A tryptophan on a β-strand, broad, flat and largely greasy, is the most distinctive residue of the site studied here. It belongs to the TY-Chap central domain-containing protein from Cyanobacteriota, and the binder is a nanobody. The structures and the outcomes below are all computed predictions; none was measured at the bench.

Target sequence: MNPPPLPNLHDRVAEILRRSGVPYLEQDGAFFVDRGTTRVTVLLCTWNQYSVVRIYAPVASHFVRVDETLTRFLACENNRVLFGKFSLDMEARCIWFEHALLGDFLDADELLVALESVAAIADEYDEPIAAMSGGERFSD

Starting binder sequence: QVQLVESGGGLVQPRGSLRLSCAASGFTSGLNLMSWYRQAPGKEREMVSTIWLGSGSTNYSDSVKGRFTISRDNAKNTVYLHMNSLKPEDTAVYYCNASRPGLSPWGQGTQVTVSS

Numbering runs sequentially along each chain. The target's tryptophan is W96, and the binder's N32 (CDR1) and P101 (CDR3) packed against it in the starting model. Nearby, the binder's W52 (CDR2) covered the target's P58, S61 and F138, while its M47 and T50 met the target's H62. The binder's R100 lay over the target's L43 and Y56, though close to R54, which carries the same charge.

The first candidate paired two mutations, S29Y in CDR1 and N59H in CDR2. The binder's S29 had hydrogen-bonded to the target's D28 and rested against it; N59 had packed on the target's E136. Predicted binding was far weaker, and the model settled on no reliable placement, so there were no new contacts to read. Tyrosine is much bulkier than serine and may not have fitted, but the pair cannot be separated. The starting design stayed the running best.

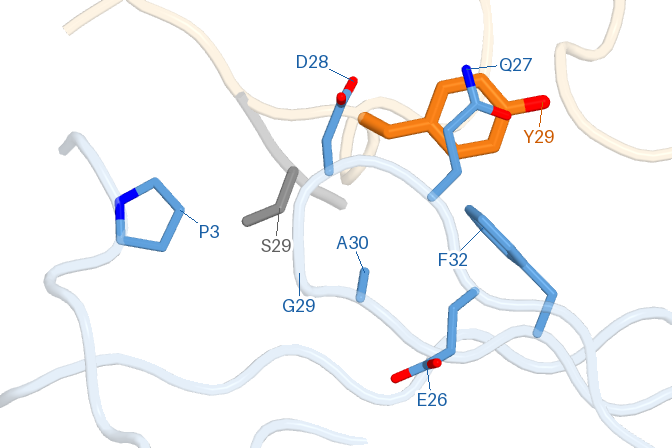
Close-up of S29Y laid onto the earlier pose, with the old side chain gray, the new one orange and target residues including D28, A30 and F32 blue. Throughout, dashed lines are the polar contacts of just the one model drawn; only those that persist from model to model count as bonds in the text.

The next candidate carried S35D, at a CDR1 position where the serine only grazed the target's H62. Predicted binding was stronger, and D35 was carried forward. The aspartate hydrogen-bonded to H62 and packed on it, probably because an acid suits a histidine better than a small neutral side chain does. Elsewhere, the binder's W52 moved off the target's P58 and S61 onto F32 and R39, the backbone of G102 gained a bond to D89, and that of G54 lost one to R39.

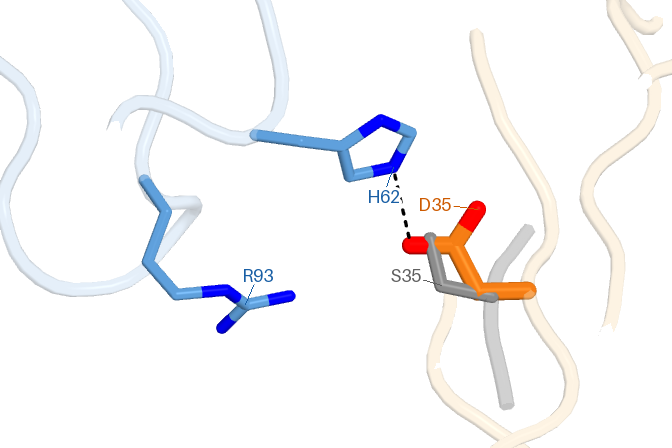
Close-up of S35D, with the target's H62 and R93.

W52F then trimmed the large CDR2 aromatic, which in the running best lay against the target's F32, R39 and F138. The mutation was strongly disfavored by the calculation, and no dependable pose came back. Phenylalanine is still aromatic but smaller, so it may have covered too little of this surface. W52 was kept.

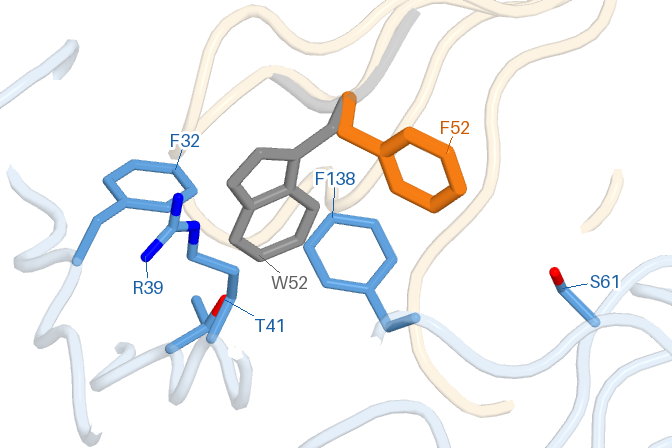
Close-up of W52F laid onto the earlier pose, with the target's F32, R39, T41, S61 and F138.

S29G returned to CDR1. The binder's S29 was making a backbone hydrogen bond to the target's D28, and its side chain bonded to the backbone of D28 and A30. Removing that side chain was predicted to strengthen binding, and G29 joined the running best. The backbone bond to D28 survived and the side-chain bonds went. G54 regained its backbone bond to the target's R39, while W52 left F32 and R39. The contact list does not clearly explain the gain; perhaps this spot simply prefers the smallest residue.

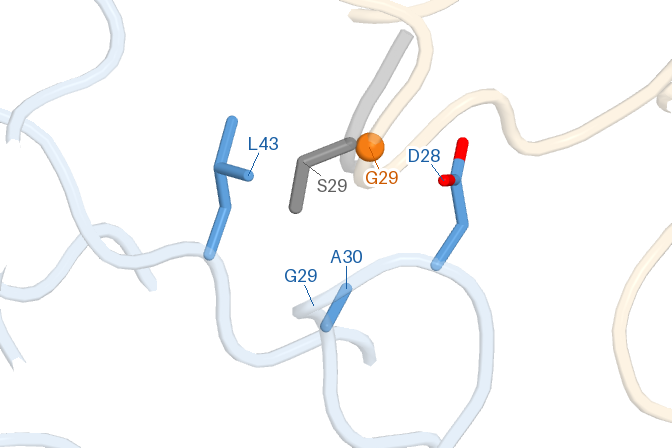
Close-up of S29G, with the target's D28, G29, A30 and L43.

S99A tested a CDR3 serine that made only light contact with the target's A92 and W96. Predicted binding was essentially unchanged, so S99 remained. The alanine packed on W96, while the binder's N32 lost its contact with the target's P58. The serine's hydroxyl had formed no hydrogen bond to the target, which may be why its removal cost so little.

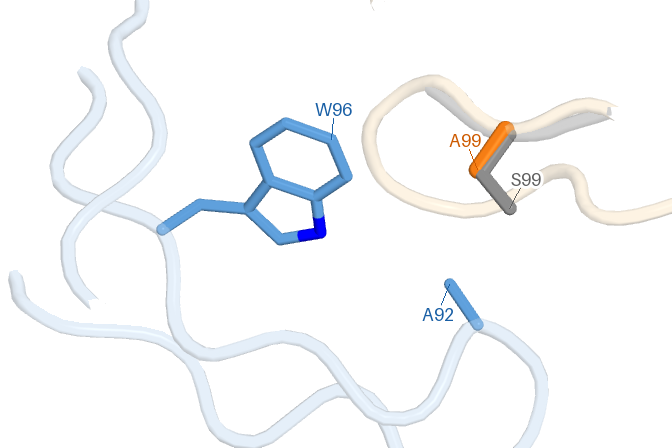
Close-up of S99A, with the target's A92 and W96.

P101G altered the CDR3 proline that packed on the target's Y56, W96 and E98 and made a backbone hydrogen bond to R54. The calculation put this candidate far below the running best, again without a trustworthy pose, and P101 was retained. Glycine has no side chain to lay against the two aromatics and is more flexible than proline; either could have contributed.

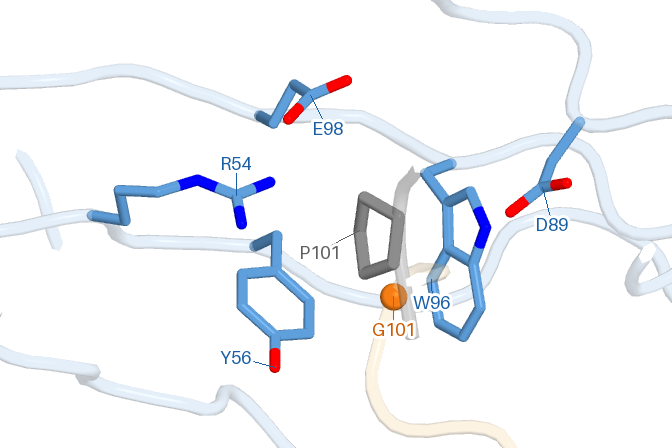
Close-up of P101G, with the target's R54, Y56, D89, W96 and E98.

Another candidate combined T50S in CDR2 with S99Q in CDR3. The binder's T50 had packed on the target's H62, and S99 had lightly met A92 and W96. Together they were predicted to weaken binding greatly, and neither was adopted. S50 only brushed H62, whereas Q99 packed on A92. The backbone bond from G54 to the target's R39 disappeared, and the binder's R100 no longer sat close to R54. Glutamine's extra bulk may have disturbed the loop, but this pair alone cannot assign the blame.

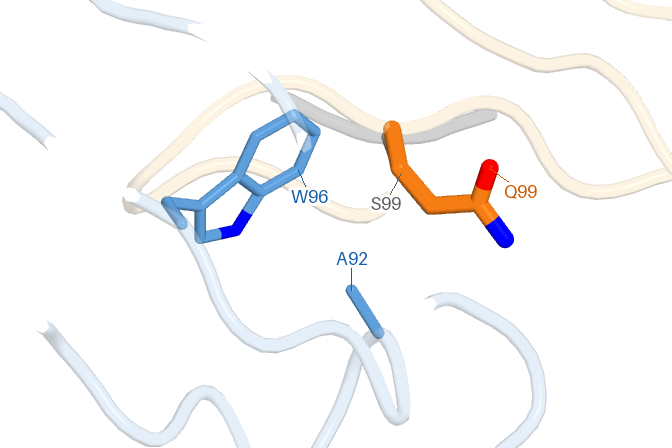
Close-up of S99Q, with the target's A92 and W96.

P101L put a larger greasy side chain where the proline still touched the target's Y56, W96 and E98 and held R54 through its backbone. Predicted binding was far weaker, with no settled pose, and the proline stayed. Since leucine is also hydrophobic, greasiness alone seems not to be enough here; proline's compact, rigid shape may matter.

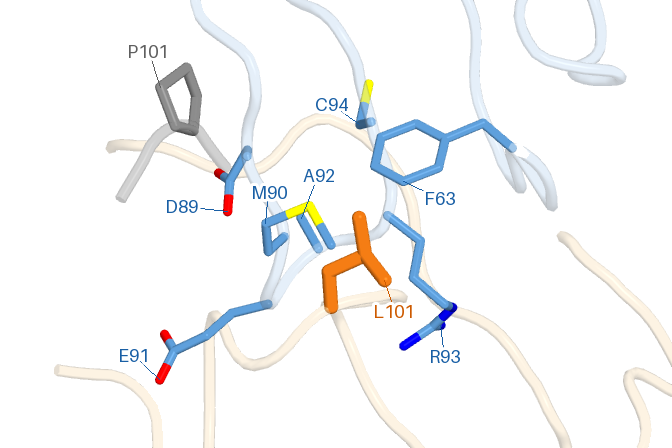
Close-up of P101L laid onto the earlier pose, with target residues including D89, E91, A92 and C94.

G29L placed a branched side chain at the CDR1 glycine, whose backbone bonded to the target's D28. This mutation, too, was heavily disfavored by the calculation and gave no usable pose. Leucine's bulk is the likeliest problem, in keeping with a tight spot. G29 was kept.

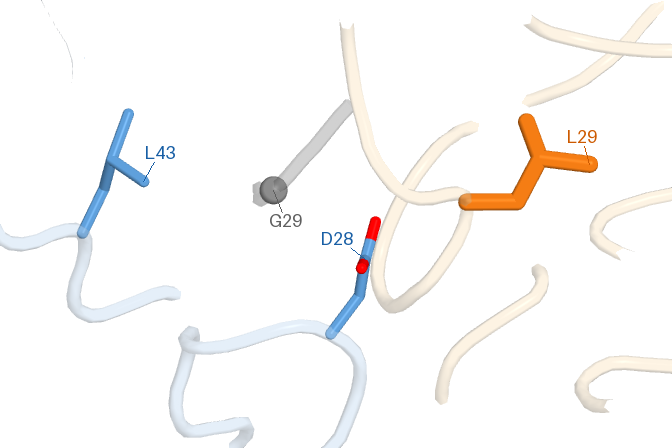
Close-up of G29L laid onto the earlier pose, with the target's D28 and L43.

S99T added one methyl group to the CDR3 serine lying lightly near the target's A92 and W96. Predicted binding was weaker, and S99 held its place. T99 did pack on A92, but the binder's N32 lost P58 and the backbone of G54 lost its bond to R39. The added bulk may have nudged the neighboring loops.

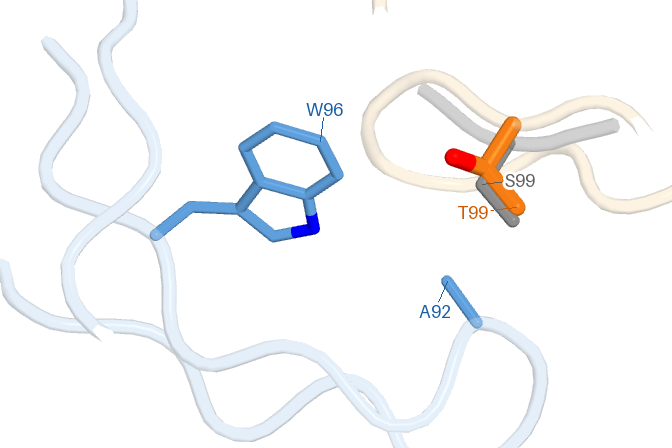
Close-up of S99T, with the target's A92 and W96.

L33F exchanged a CDR1 leucine that packed on the target's W96 for an aromatic. The mutation was favored by the calculation, and F33 entered the running best. The new ring reached H62 and C94 as well as W96, and the binder's S99 now packed on A92, although N32 gave up P58. A larger, flat, greasy side chain probably covers more of this patch.

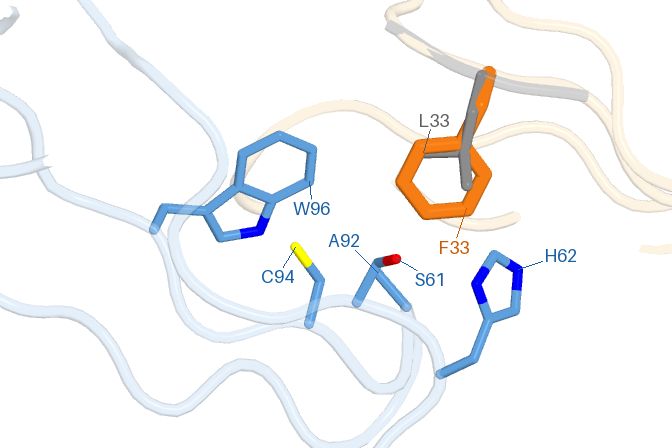
Close-up of L33F, with the target's S61, H62, A92, C94 and W96.

D35E kept the acid but lengthened it, at the CDR1 position that hydrogen-bonded to and packed on the target's H62. It was predicted to weaken binding, and D35 stayed. E35 retained both contacts with H62, yet the binder's F33 and T50 no longer packed there and S99 lost A92; N32 regained P58. The longer side chain may have crowded its neighbors.

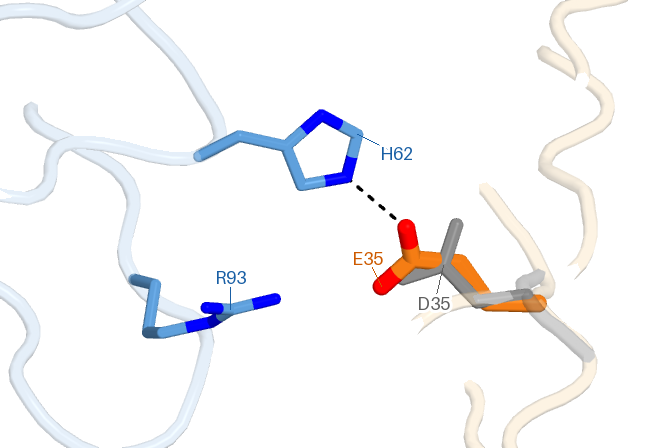
Close-up of D35E, with the target's H62 and R93.

T50L replaced a CDR2 threonine that both hydrogen-bonded to and packed on the target's H62. Predicted binding hardly moved, and T50 was kept. L50 still packed on H62 but lost the hydrogen bond, so greasy contact may have roughly made up for the missing polar one.

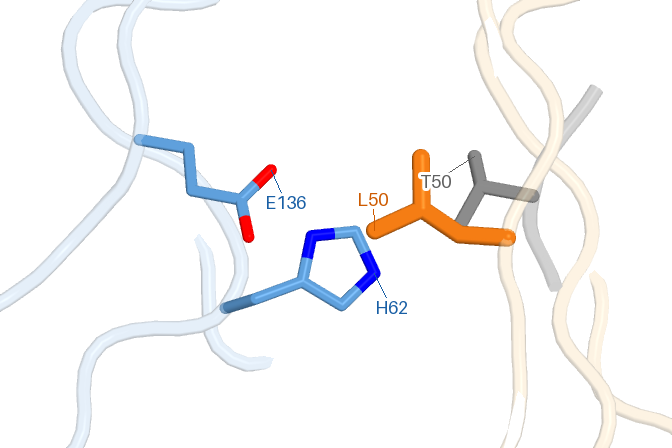
Close-up of T50L, with the target's H62 and E136.

L31E brought a negative charge to a CDR1 position that only skimmed the target's F32 and Y56. Predicted binding was much weaker, and L31 was retained. E31 touched the same two residues just as lightly. The binder's T28 lost its hydrogen bond to D28, and S104 lost one to the backbone of E91, while N32 gained packing on Y56. A charge with no partner beside aromatics is a plausible cost, though these contacts hardly account for so large a drop.

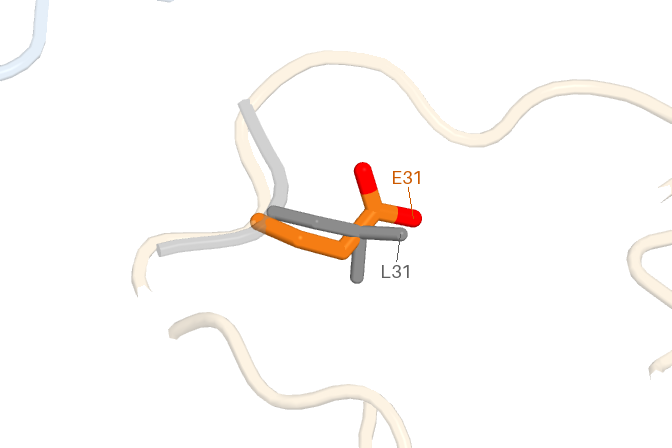
Close-up of L31E, where no target residue lies close enough to be drawn.

D35N swapped the acid that bonded to and packed on the target's H62 for its neutral counterpart of similar size. Predicted binding was weaker, and D35 stayed once more. N35 kept the hydrogen bond but not the packing. The binder's F33 also left H62, and W52 left P58 and S61. New contacts from N32 to P58, N77 to D28 and S104 to the backbone of A92 did not compensate. Loss of the negative charge is a likely factor.

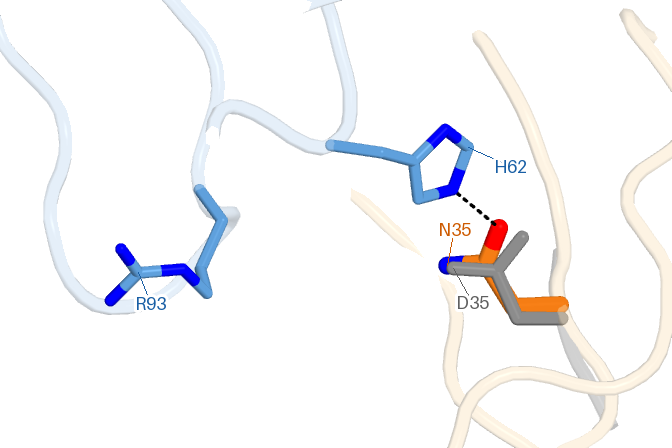
Close-up of D35N, with the target's H62 and R93.

T50S and G54S, both in CDR2, were then tried together. The binder's T50 had bonded to and packed on the target's H62; G54 had lain lightly against L25, Q27, F32 and R39. Predicted binding was stronger, and both mutations were carried forward. S50 merely grazed H62, but S54 packed on F32 and R39 and hydrogen-bonded to R39 through both backbone and side chain. Those new contacts make serine's added polar group a reasonable explanation, though the two mutations were not separated.

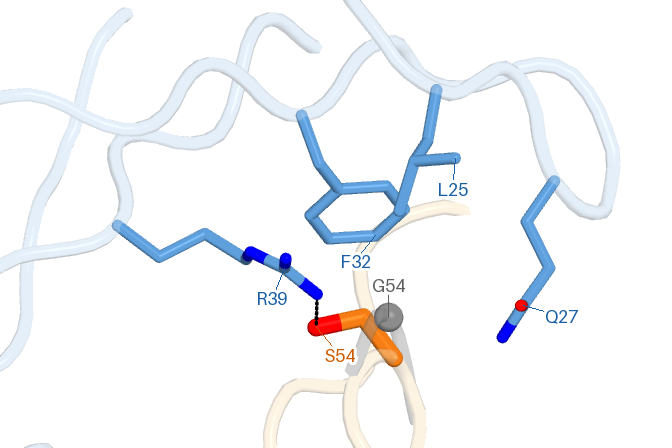
Close-up of G54S, with the target's L25, Q27, F32 and R39.

That candidate was the best overall. It carries S29G, L33F, S35D, T50S and G54S, and its predicted binding is far stronger than that of the starting design.

Best binder sequence: QVQLVESGGGLVQPRGSLRLSCAASGFTGGLNFMDWYRQAPGKEREMVSSIWLSSGSTNYSDSVKGRFTISRDNAKNTVYLHMNSLKPEDTAVYYCNASRPGLSPWGQGTQVTVSS

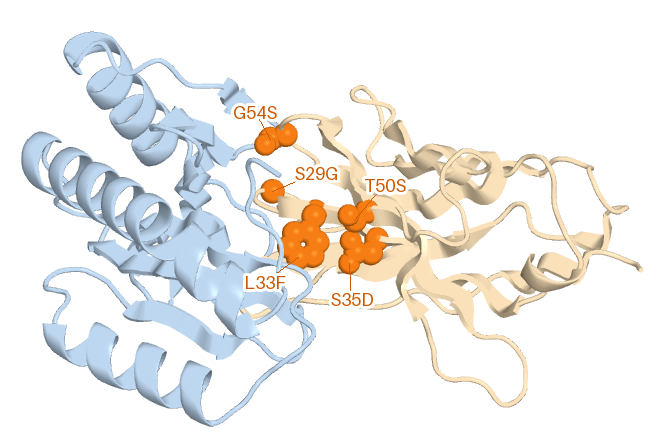
The whole complex, with the target pale blue, the binder pale orange and the side chains that differ from the start shown as orange spheres.

What the predictions favor for this target is a broad greasy surface with a few well-placed polar contacts. Around the target's W96, they favor an aromatic at binder position 33 and proline at 101, where both glycine and leucine fared badly. Tryptophan is favored at 52, over the target's P58, S61 and F138; phenylalanine was a poor substitute. Facing H62, position 35 is best served by a short acid: serine, the longer acid and the neutral amide all ranked lower.

Position 29, beside the target's D28, favors glycine, and bulk there is best avoided, although the tyrosine result came with a second mutation. Position 99 accepts serine or alanine; threonine was worse, and glutamine appeared only in a poor pair. An acid at 31 is also best avoided. Position 50 looks more forgiving, since leucine matched threonine and serine was present in the best design. Serine at 54 is promising for reaching the target's R39, but its separate contribution remains unknown.